How can a small protein grip a site built from exposed strands and loops? On this bacterial polyketide cyclase, a binder faces backbone groups that need hydrogen-bond partners, hydrophobic side chains to cover and lysines that favor polar surroundings.

Target sequence: MANIYNGLEFKTQLEAIWAAFFDLAEWDWWTNPVAVGDWKPDFKITFKCGHSECGGSHTLFASMIPVSSLDGVKDHPSLSHSFGIANKDGYSLADGGALFGTRPVATKWEIAHGSGGGIEDVLSRVHNANELWEKAIASVR

Starting minibinder, 63 residues: NRRLTAKEIEALELLREVIEELLSKGYEIKDIVVHYNEQDDEIEIAVEYLDEKGSKWFVIIIV

In silico complex, binder last:
Amino acid sequence: MANIYNGLEFKTQLEAIWAAFFDLAEWDWWTNPVAVGDWKPDFKITFKCGHSECGGSHTLFASMIPVSSLDGVKDHPSLSHSFGIANKDGYSLADGGALFGTRPVATKWEIAHGSGGGIEDVLSRVHNANELWEKAIASVR
Amino acid sequence: NRRLTAKEIEALELLREVIEELLSKGYEIKDIVVHYNEQDDEIEIAVEYLDEKGSKWFVIIIV
């Protein structure tokens, strides 16, 4: 049962833990999203953003990898794609791929806020992220 | 042989709008991949294109 969360079986335990974390952070998540070129992300995730230029939310396509640091990771497809999200409500500021390791600080994505942008991670986006991560780990047993 | 659902029609209309916008900018459409996500009952379309400098981009349409 190490890779089951909320009745869903994931390909890896790490993915199950991140799904639990996303629920704790009140992010929406889905598995098996559309392939982006040669890259097949593990998750589509969406979180709310109150920034006036964001349209209310951001959507990321993410890979989960079993590393505790991203320092040596520089050619992963999730870090090389640029894309937008379009839906019936218009064009959203979409954010490139995202990479999620084995802890909140070992995550990375880049988003735009109007004419600017920034690199973010789970630690900078989610209040009490390390505490929620420990709770997520505990919920996947 | 079946008629398209309202969701499928909306997806095609949005795809047309996206393609027209990209072509109006002189961009080149390289590939279009369509996926139905049963988890959230959504149609996801990845459109790969090249901008005027030859840089690769994607637009993901979600309906």

All structures and binding effects here are computed rather than measured, and may be mistaken.

The binder's third strand pairs with target S82, G84 and A86. Its first two strands and their connecting loop meet target W30 to V34 and K44, while its first helix touches target N87 and K88. Each variant mutates the incumbent, the best binder so far, and its mutations are kept only if it takes over.

How does E42Q/F58Q rate as a modification?

Result: Harmful, the prediction suggests. On the third strand, glutamine keeps the backbone pairing but loses the phenylalanine's contacts with target G37 and H81. On the second, the salt bridge from position 42 to target K44 becomes a hydrogen bond. Binder N37 also releases target T31, so several losses could contribute.

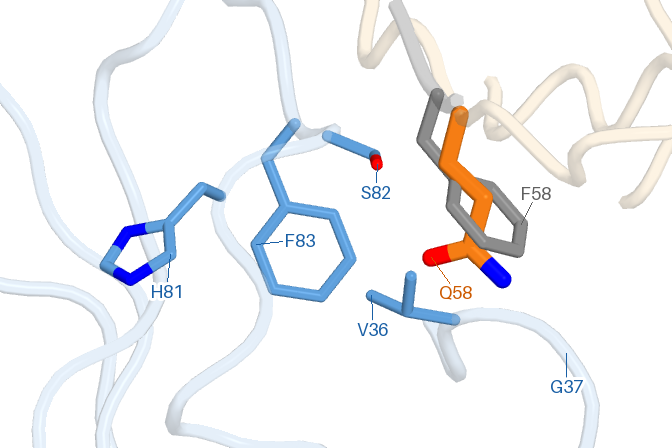
F58Q beside target V36, G37 and H81 to F83, with the old side chain gray, the new one orange and target residues blue. Here and below, any dashes link polar atoms that lie close in one sampled model; the text goes by what most predictions agree on, which may be fewer bonds.

How would you characterise the effect of F58Y/I62Y?

Result: Unfavorable: predicted binding suffers. Both original residues pair with the target's backbone, and binder I62 lies against target I85. The variant cannot be placed reliably, leaving the cause unclear.

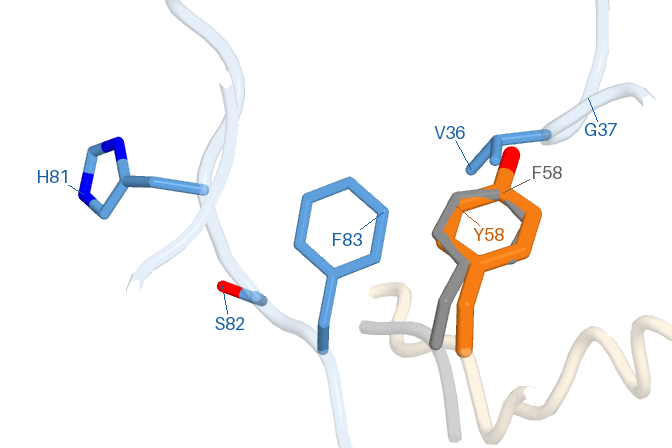
F58Y with target V36, G37 and H81 to F83.

What does Q39S/F58Y do to affinity?

Result: No discernible effect is predicted, and the incumbent stays. Tyrosine reproduces the phenylalanine's contacts, casting suspicion on I62Y in the previous variant. In the loop, serine still bonds to the backbone of target T31, but misses its side chain and target W30.

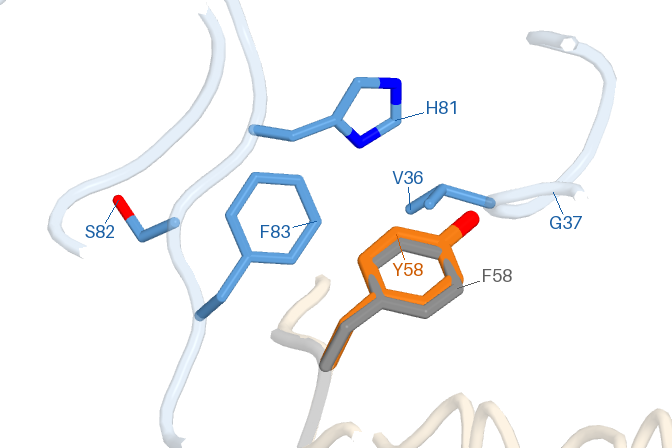
F58Y among target V36, G37, H81, S82 and F83.

Does L14I/H35Y reduce affinity?

Result: Yes, modelled affinity decreases. The helix's isoleucine still touches target N87, and the first strand's tyrosine retains the histidine's hydrogen bond to the target N32 backbone and its packing against P33 and V34. These contacts do not explain the decline.

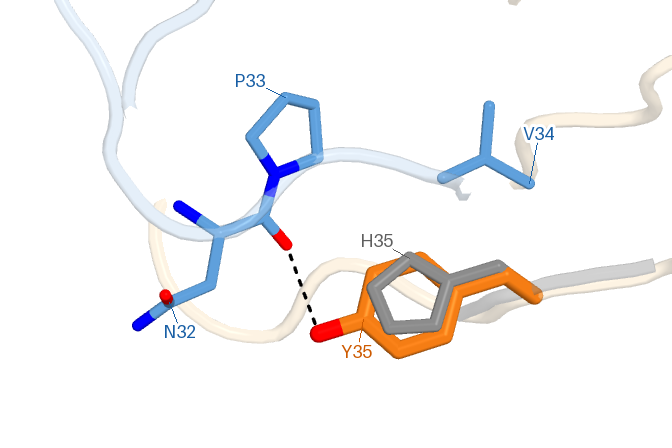
H35Y beside target N32, P33 and V34.

Would E44F/I61L be preferred over the incumbent?

Result: No, the incumbent is predicted to bind better. Binder E44, on the second strand, bonds to the backbone of target V34 and forms a salt bridge with target K44, whereas binder I61 only grazes target A86. Phenylalanine can make neither polar link, a plausible cause, although no dependable structure emerges.

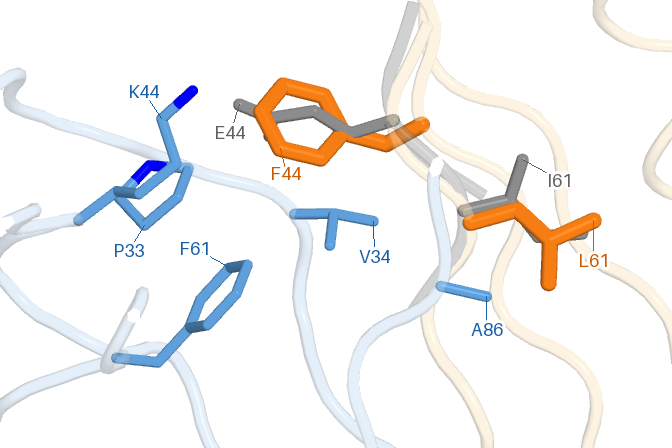
E44F/I61L with target P33, V34, K44, F61 and A86.

How should D40E/F58Y be rated?

Result: Harmful, by prediction. The longer loop acid still rests against target W30 but loses its hydrogen bond there and its salt bridge to target K44, while tyrosine loses target G37. Since F58Y is tolerated alongside Q39S, a misplaced carboxylate seems the likelier problem.

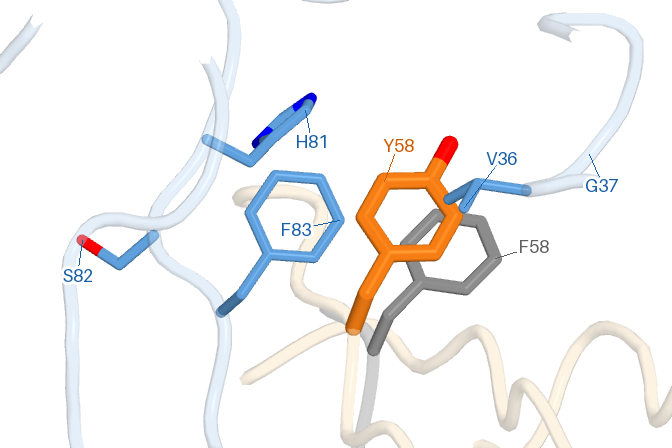
F58Y near target V36, G37 and H81 to F83.

What kind of effect does H35V/W57Q have?

Result: Unfavorable: computed binding weakens. Valine touches target V34 but gives up P33 and the hydrogen bond to N32. On the third strand, glutamine scarcely reaches target S82, where tryptophan rested, and binder F58 loses its backbone bond to that serine. Either loosening could matter.

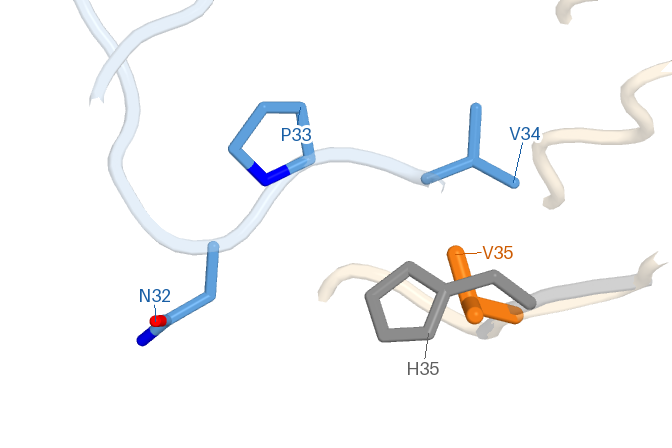
H35V with target N32, P33 and V34.

How does A46L/I62V affect affinity?

Result: Predicted affinity decreases. Leucine adds bulk where the second strand's alanine meets target V34, and valine trims the side chain lying against target I85. Crowding or lost packing could be responsible, but the binding geometry is uncertain.

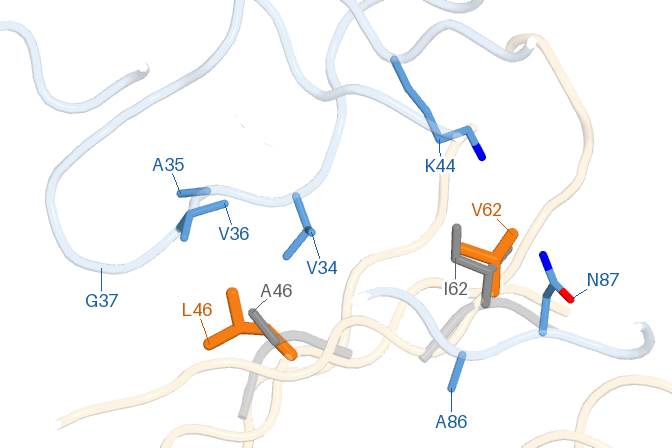
A46L/I62V with target V34 to G37, K44, A86 and N87.

Does L14I/E42S reduce affinity?

Result: No, predicted affinity rises greatly, and this variant becomes the incumbent. Binder I14 reaches target K88 as well as N87, serine replaces a salt bridge to target K44 with a hydrogen bond, and binder E44 gains contact with target P33. Better helix packing or less crowding of acids around the lysine may help, but neither mutation is tested alone.

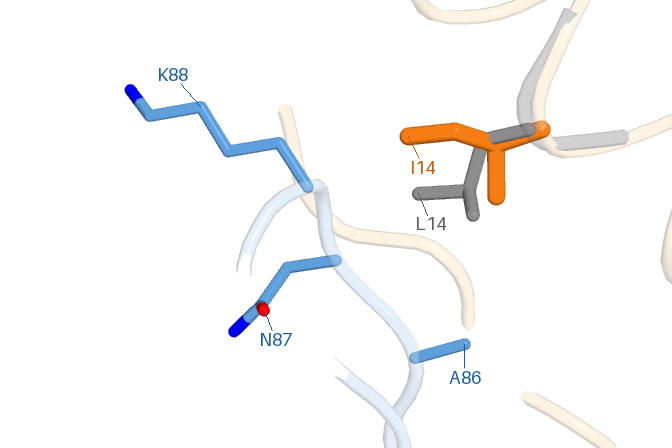
L14I beside target A86, N87 and K88.

Would H35N/E44R be preferred over the incumbent?

Result: No, the incumbent is expected to bind far better. Asparagine removes the ring lying against target P33 and V34, and arginine puts a positive charge where glutamate paired with target K44. Repulsion is plausible, though the variant has no trustworthy placement.

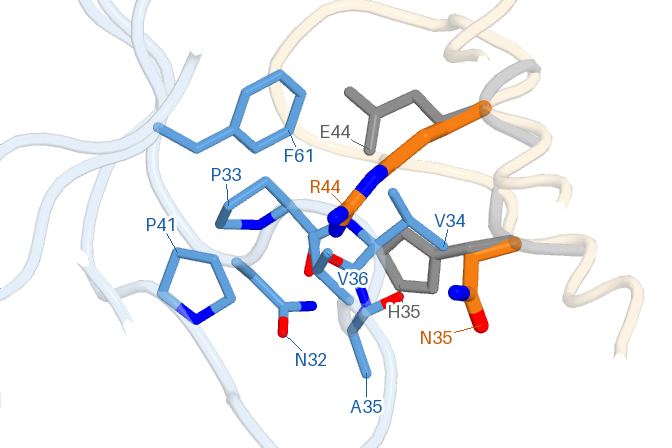
H35N/E44R laid onto the earlier design's pose, with target N32 to V36, P41 and F61.

How does A46Y/F58Y rate as a modification?

Result: Very harmful, according to the prediction. No reliable complex emerges. Given the earlier tolerance of F58Y, the likelier difficulty is fitting a large ring into alanine's place against target V34.

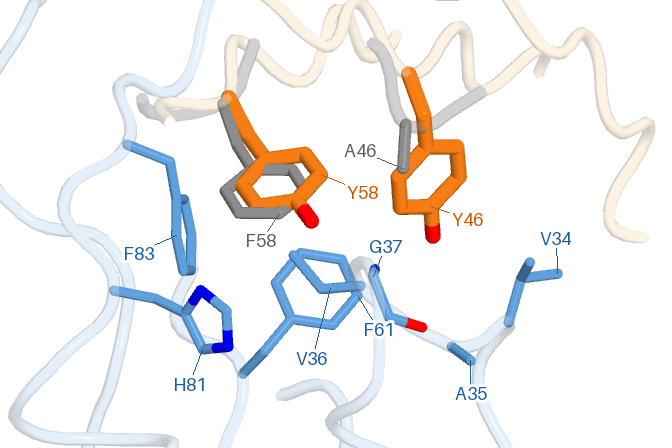
A46Y/F58Y with target V34 to G37, F61, H81 and F83.

How would you characterise E44K/I60M?

Result: Strongly unfavorable: modelled binding suffers badly. Lysine reverses the charge facing target K44, while flexible methionine replaces a branched side chain seated against target F61, F83 and I85. Either could disrupt the interface, whose new geometry is unresolved.

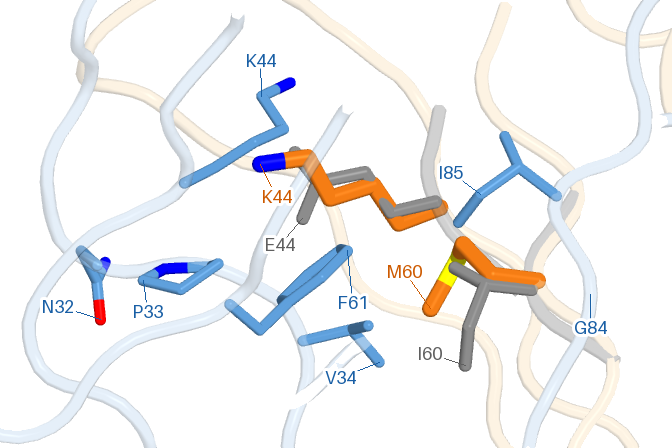
E44K/I60M laid onto the earlier design's pose, with target N32 to V34, K44, F61, G84 and I85.

What does I60L/I61W do to affinity?

Result: Computed affinity falls sharply. Binder position 60 loses its hydrophobic contacts and backbone pairing, merely brushing target A86. The new tryptophan takes over the bond to A86 and lies against target W30 and K44, while binder W57 moves onto target V36 and G37. This suggests that the third strand slips out of register.

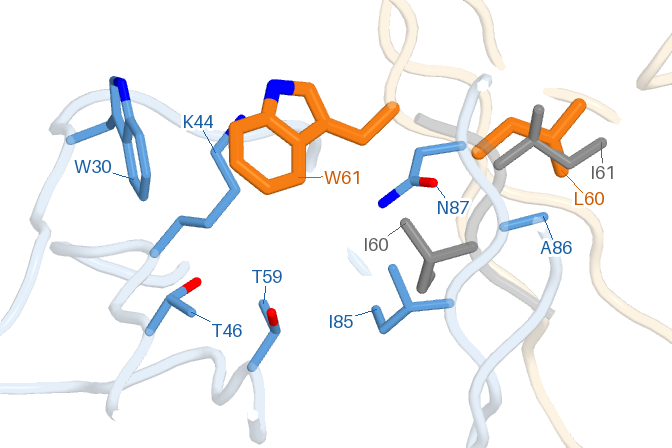
I60L/I61W with target W30, K44, T46, T59 and I85 to N87.

Does E10K/E44L reduce affinity?

Result: Yes, predicted affinity drops steeply. The helix now carries a lysine where glutamate touched target K88, and leucine cannot make the polar links of binder E44. Both mutations remove acids near target lysines, a possible explanation in the absence of a convincing structure.

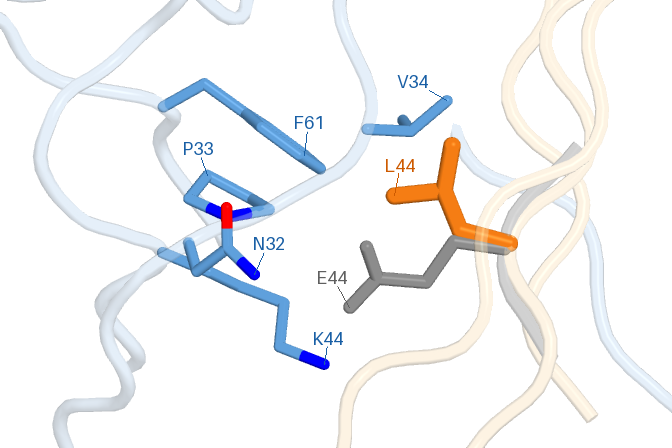
E44L laid onto the earlier design's pose, with target N32 to V34, K44 and F61.

Would H35G/E44L be preferred over the incumbent?

Result: No, the incumbent's modelled binding is far better. Glycine loses the bond to target N32 and most of the histidine's packing. Leucine contacts target P33, V34 and F61 but forfeits the glutamate's polar links, and target K44 also loses its bonds to binder D40 and S42. Added hydrophobic contact apparently cannot compensate.

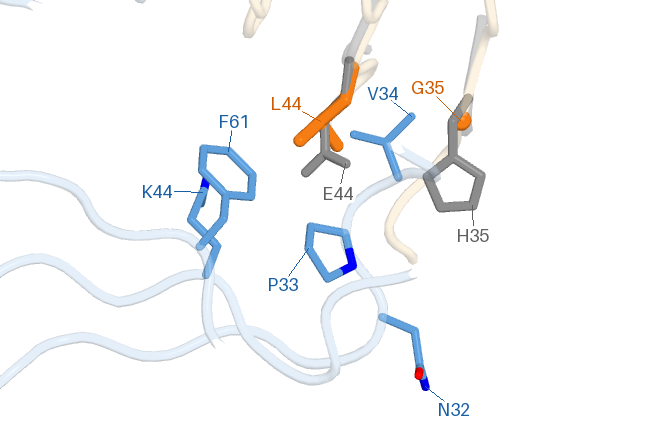
H35G/E44L with target N32 to V34, K44 and F61.

How should N37Q/W57H be rated?

Result: Beneficial, by prediction, so it becomes the incumbent. The longer glutamine on the first strand keeps the bond to the target T31 backbone and reaches target W30, while histidine only skims target S82. Binder Q39 and D40 gain hydrogen bonds to the target W29 backbone and W30, respectively. A closer fit here may outweigh the lost links from binder D40 and S42 to target K44, and from Q39 to the target T31 side chain, though the two mutations cannot be separated.

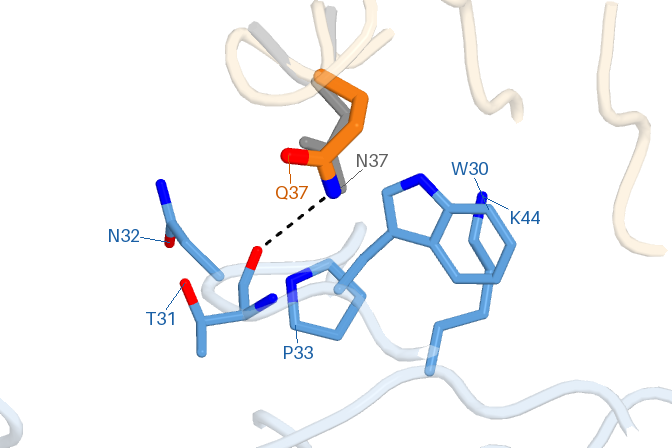
N37Q beside target W30 to P33 and K44.

What kind of effect does V33E/I60K have?

Result: Strongly unfavorable: predicted binding is much weaker. Binder V33, on the first strand, touches target V34, and binder I60 covers target F61, F83 and I85. Burying charges at either spot is probably costly, although the variant cannot be positioned with confidence.

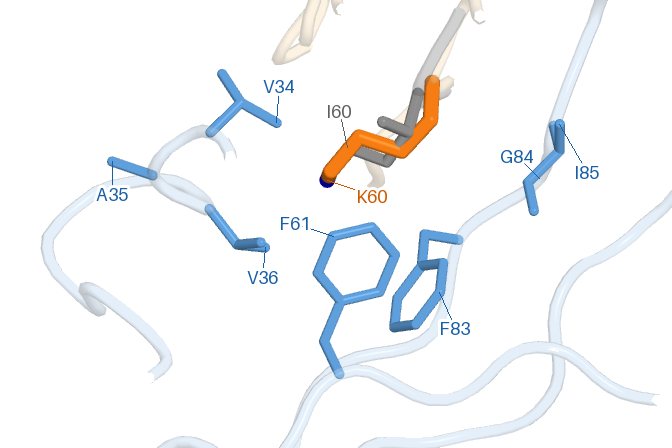
I60K with target V34 to V36, F61 and F83 to I85.

How does F58Y/V59I affect affinity?

Result: Computed affinity is about the same, so neither mutation is kept. Tyrosine preserves the ring's contacts, and isoleucine meets target Y91 just as valine does, consistent with two conservative changes on the third strand.

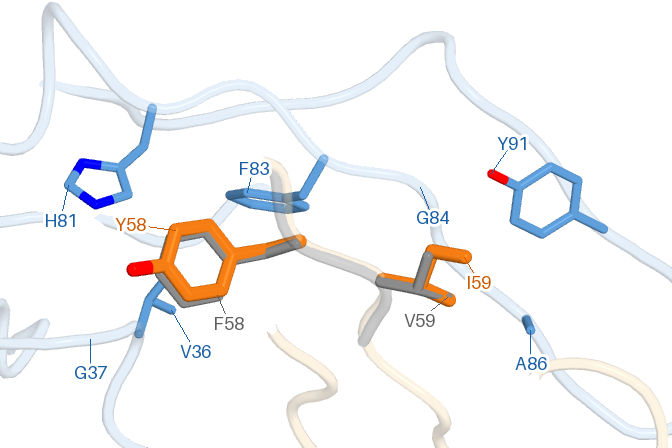
F58Y/V59I with target V36, G37, H81, F83, G84, A86 and Y91.

Which design comes out best? It carries L14I/N37Q/E42S/W57H, has a confidently modelled interface and is predicted to bind far better than the start.

Final sequence: NRRLTAKEIEALEILREVIEELLSKGYEIKDIVVHYQEQDDSIEIAVEYLDEKGSKHFVIIIV

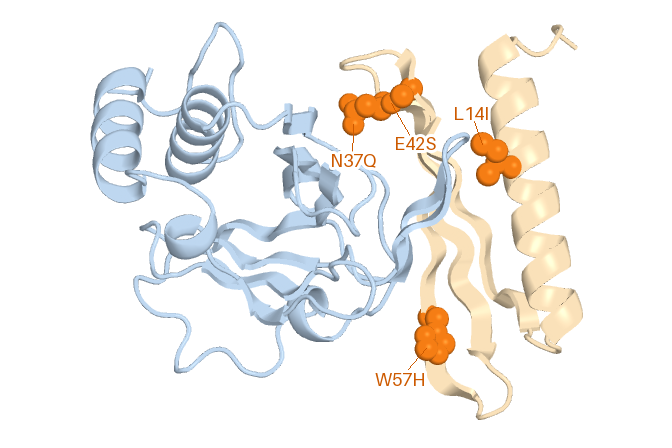
The final complex, with the target pale blue, the binder pale orange and side chains that differ from the start as orange spheres.

What does this target want from a binder? The predictions favor a strand that pairs with target G84 and A86 and presents hydrophobic side chains: phenylalanine or tyrosine at binder position 58, and isoleucine at 60 and 62. Around target V34, they favor binder V33, a small A46, H35 for packing and hydrogen bonding, and E44, which links the target's backbone and K44. Binder Q37, Q39 and D40 supply polar contacts around target W29 to T31, while E10 and I14 meet target K88. The gains come as pairs, I14 with S42 and Q37 with H57.

The predictions discourage replacing binder H35, E44 or I60, enlarging A46, or putting charge on the hydrophobic contacts. Every such variant fares worse, although each carries two mutations, so blame for any single position remains an inference.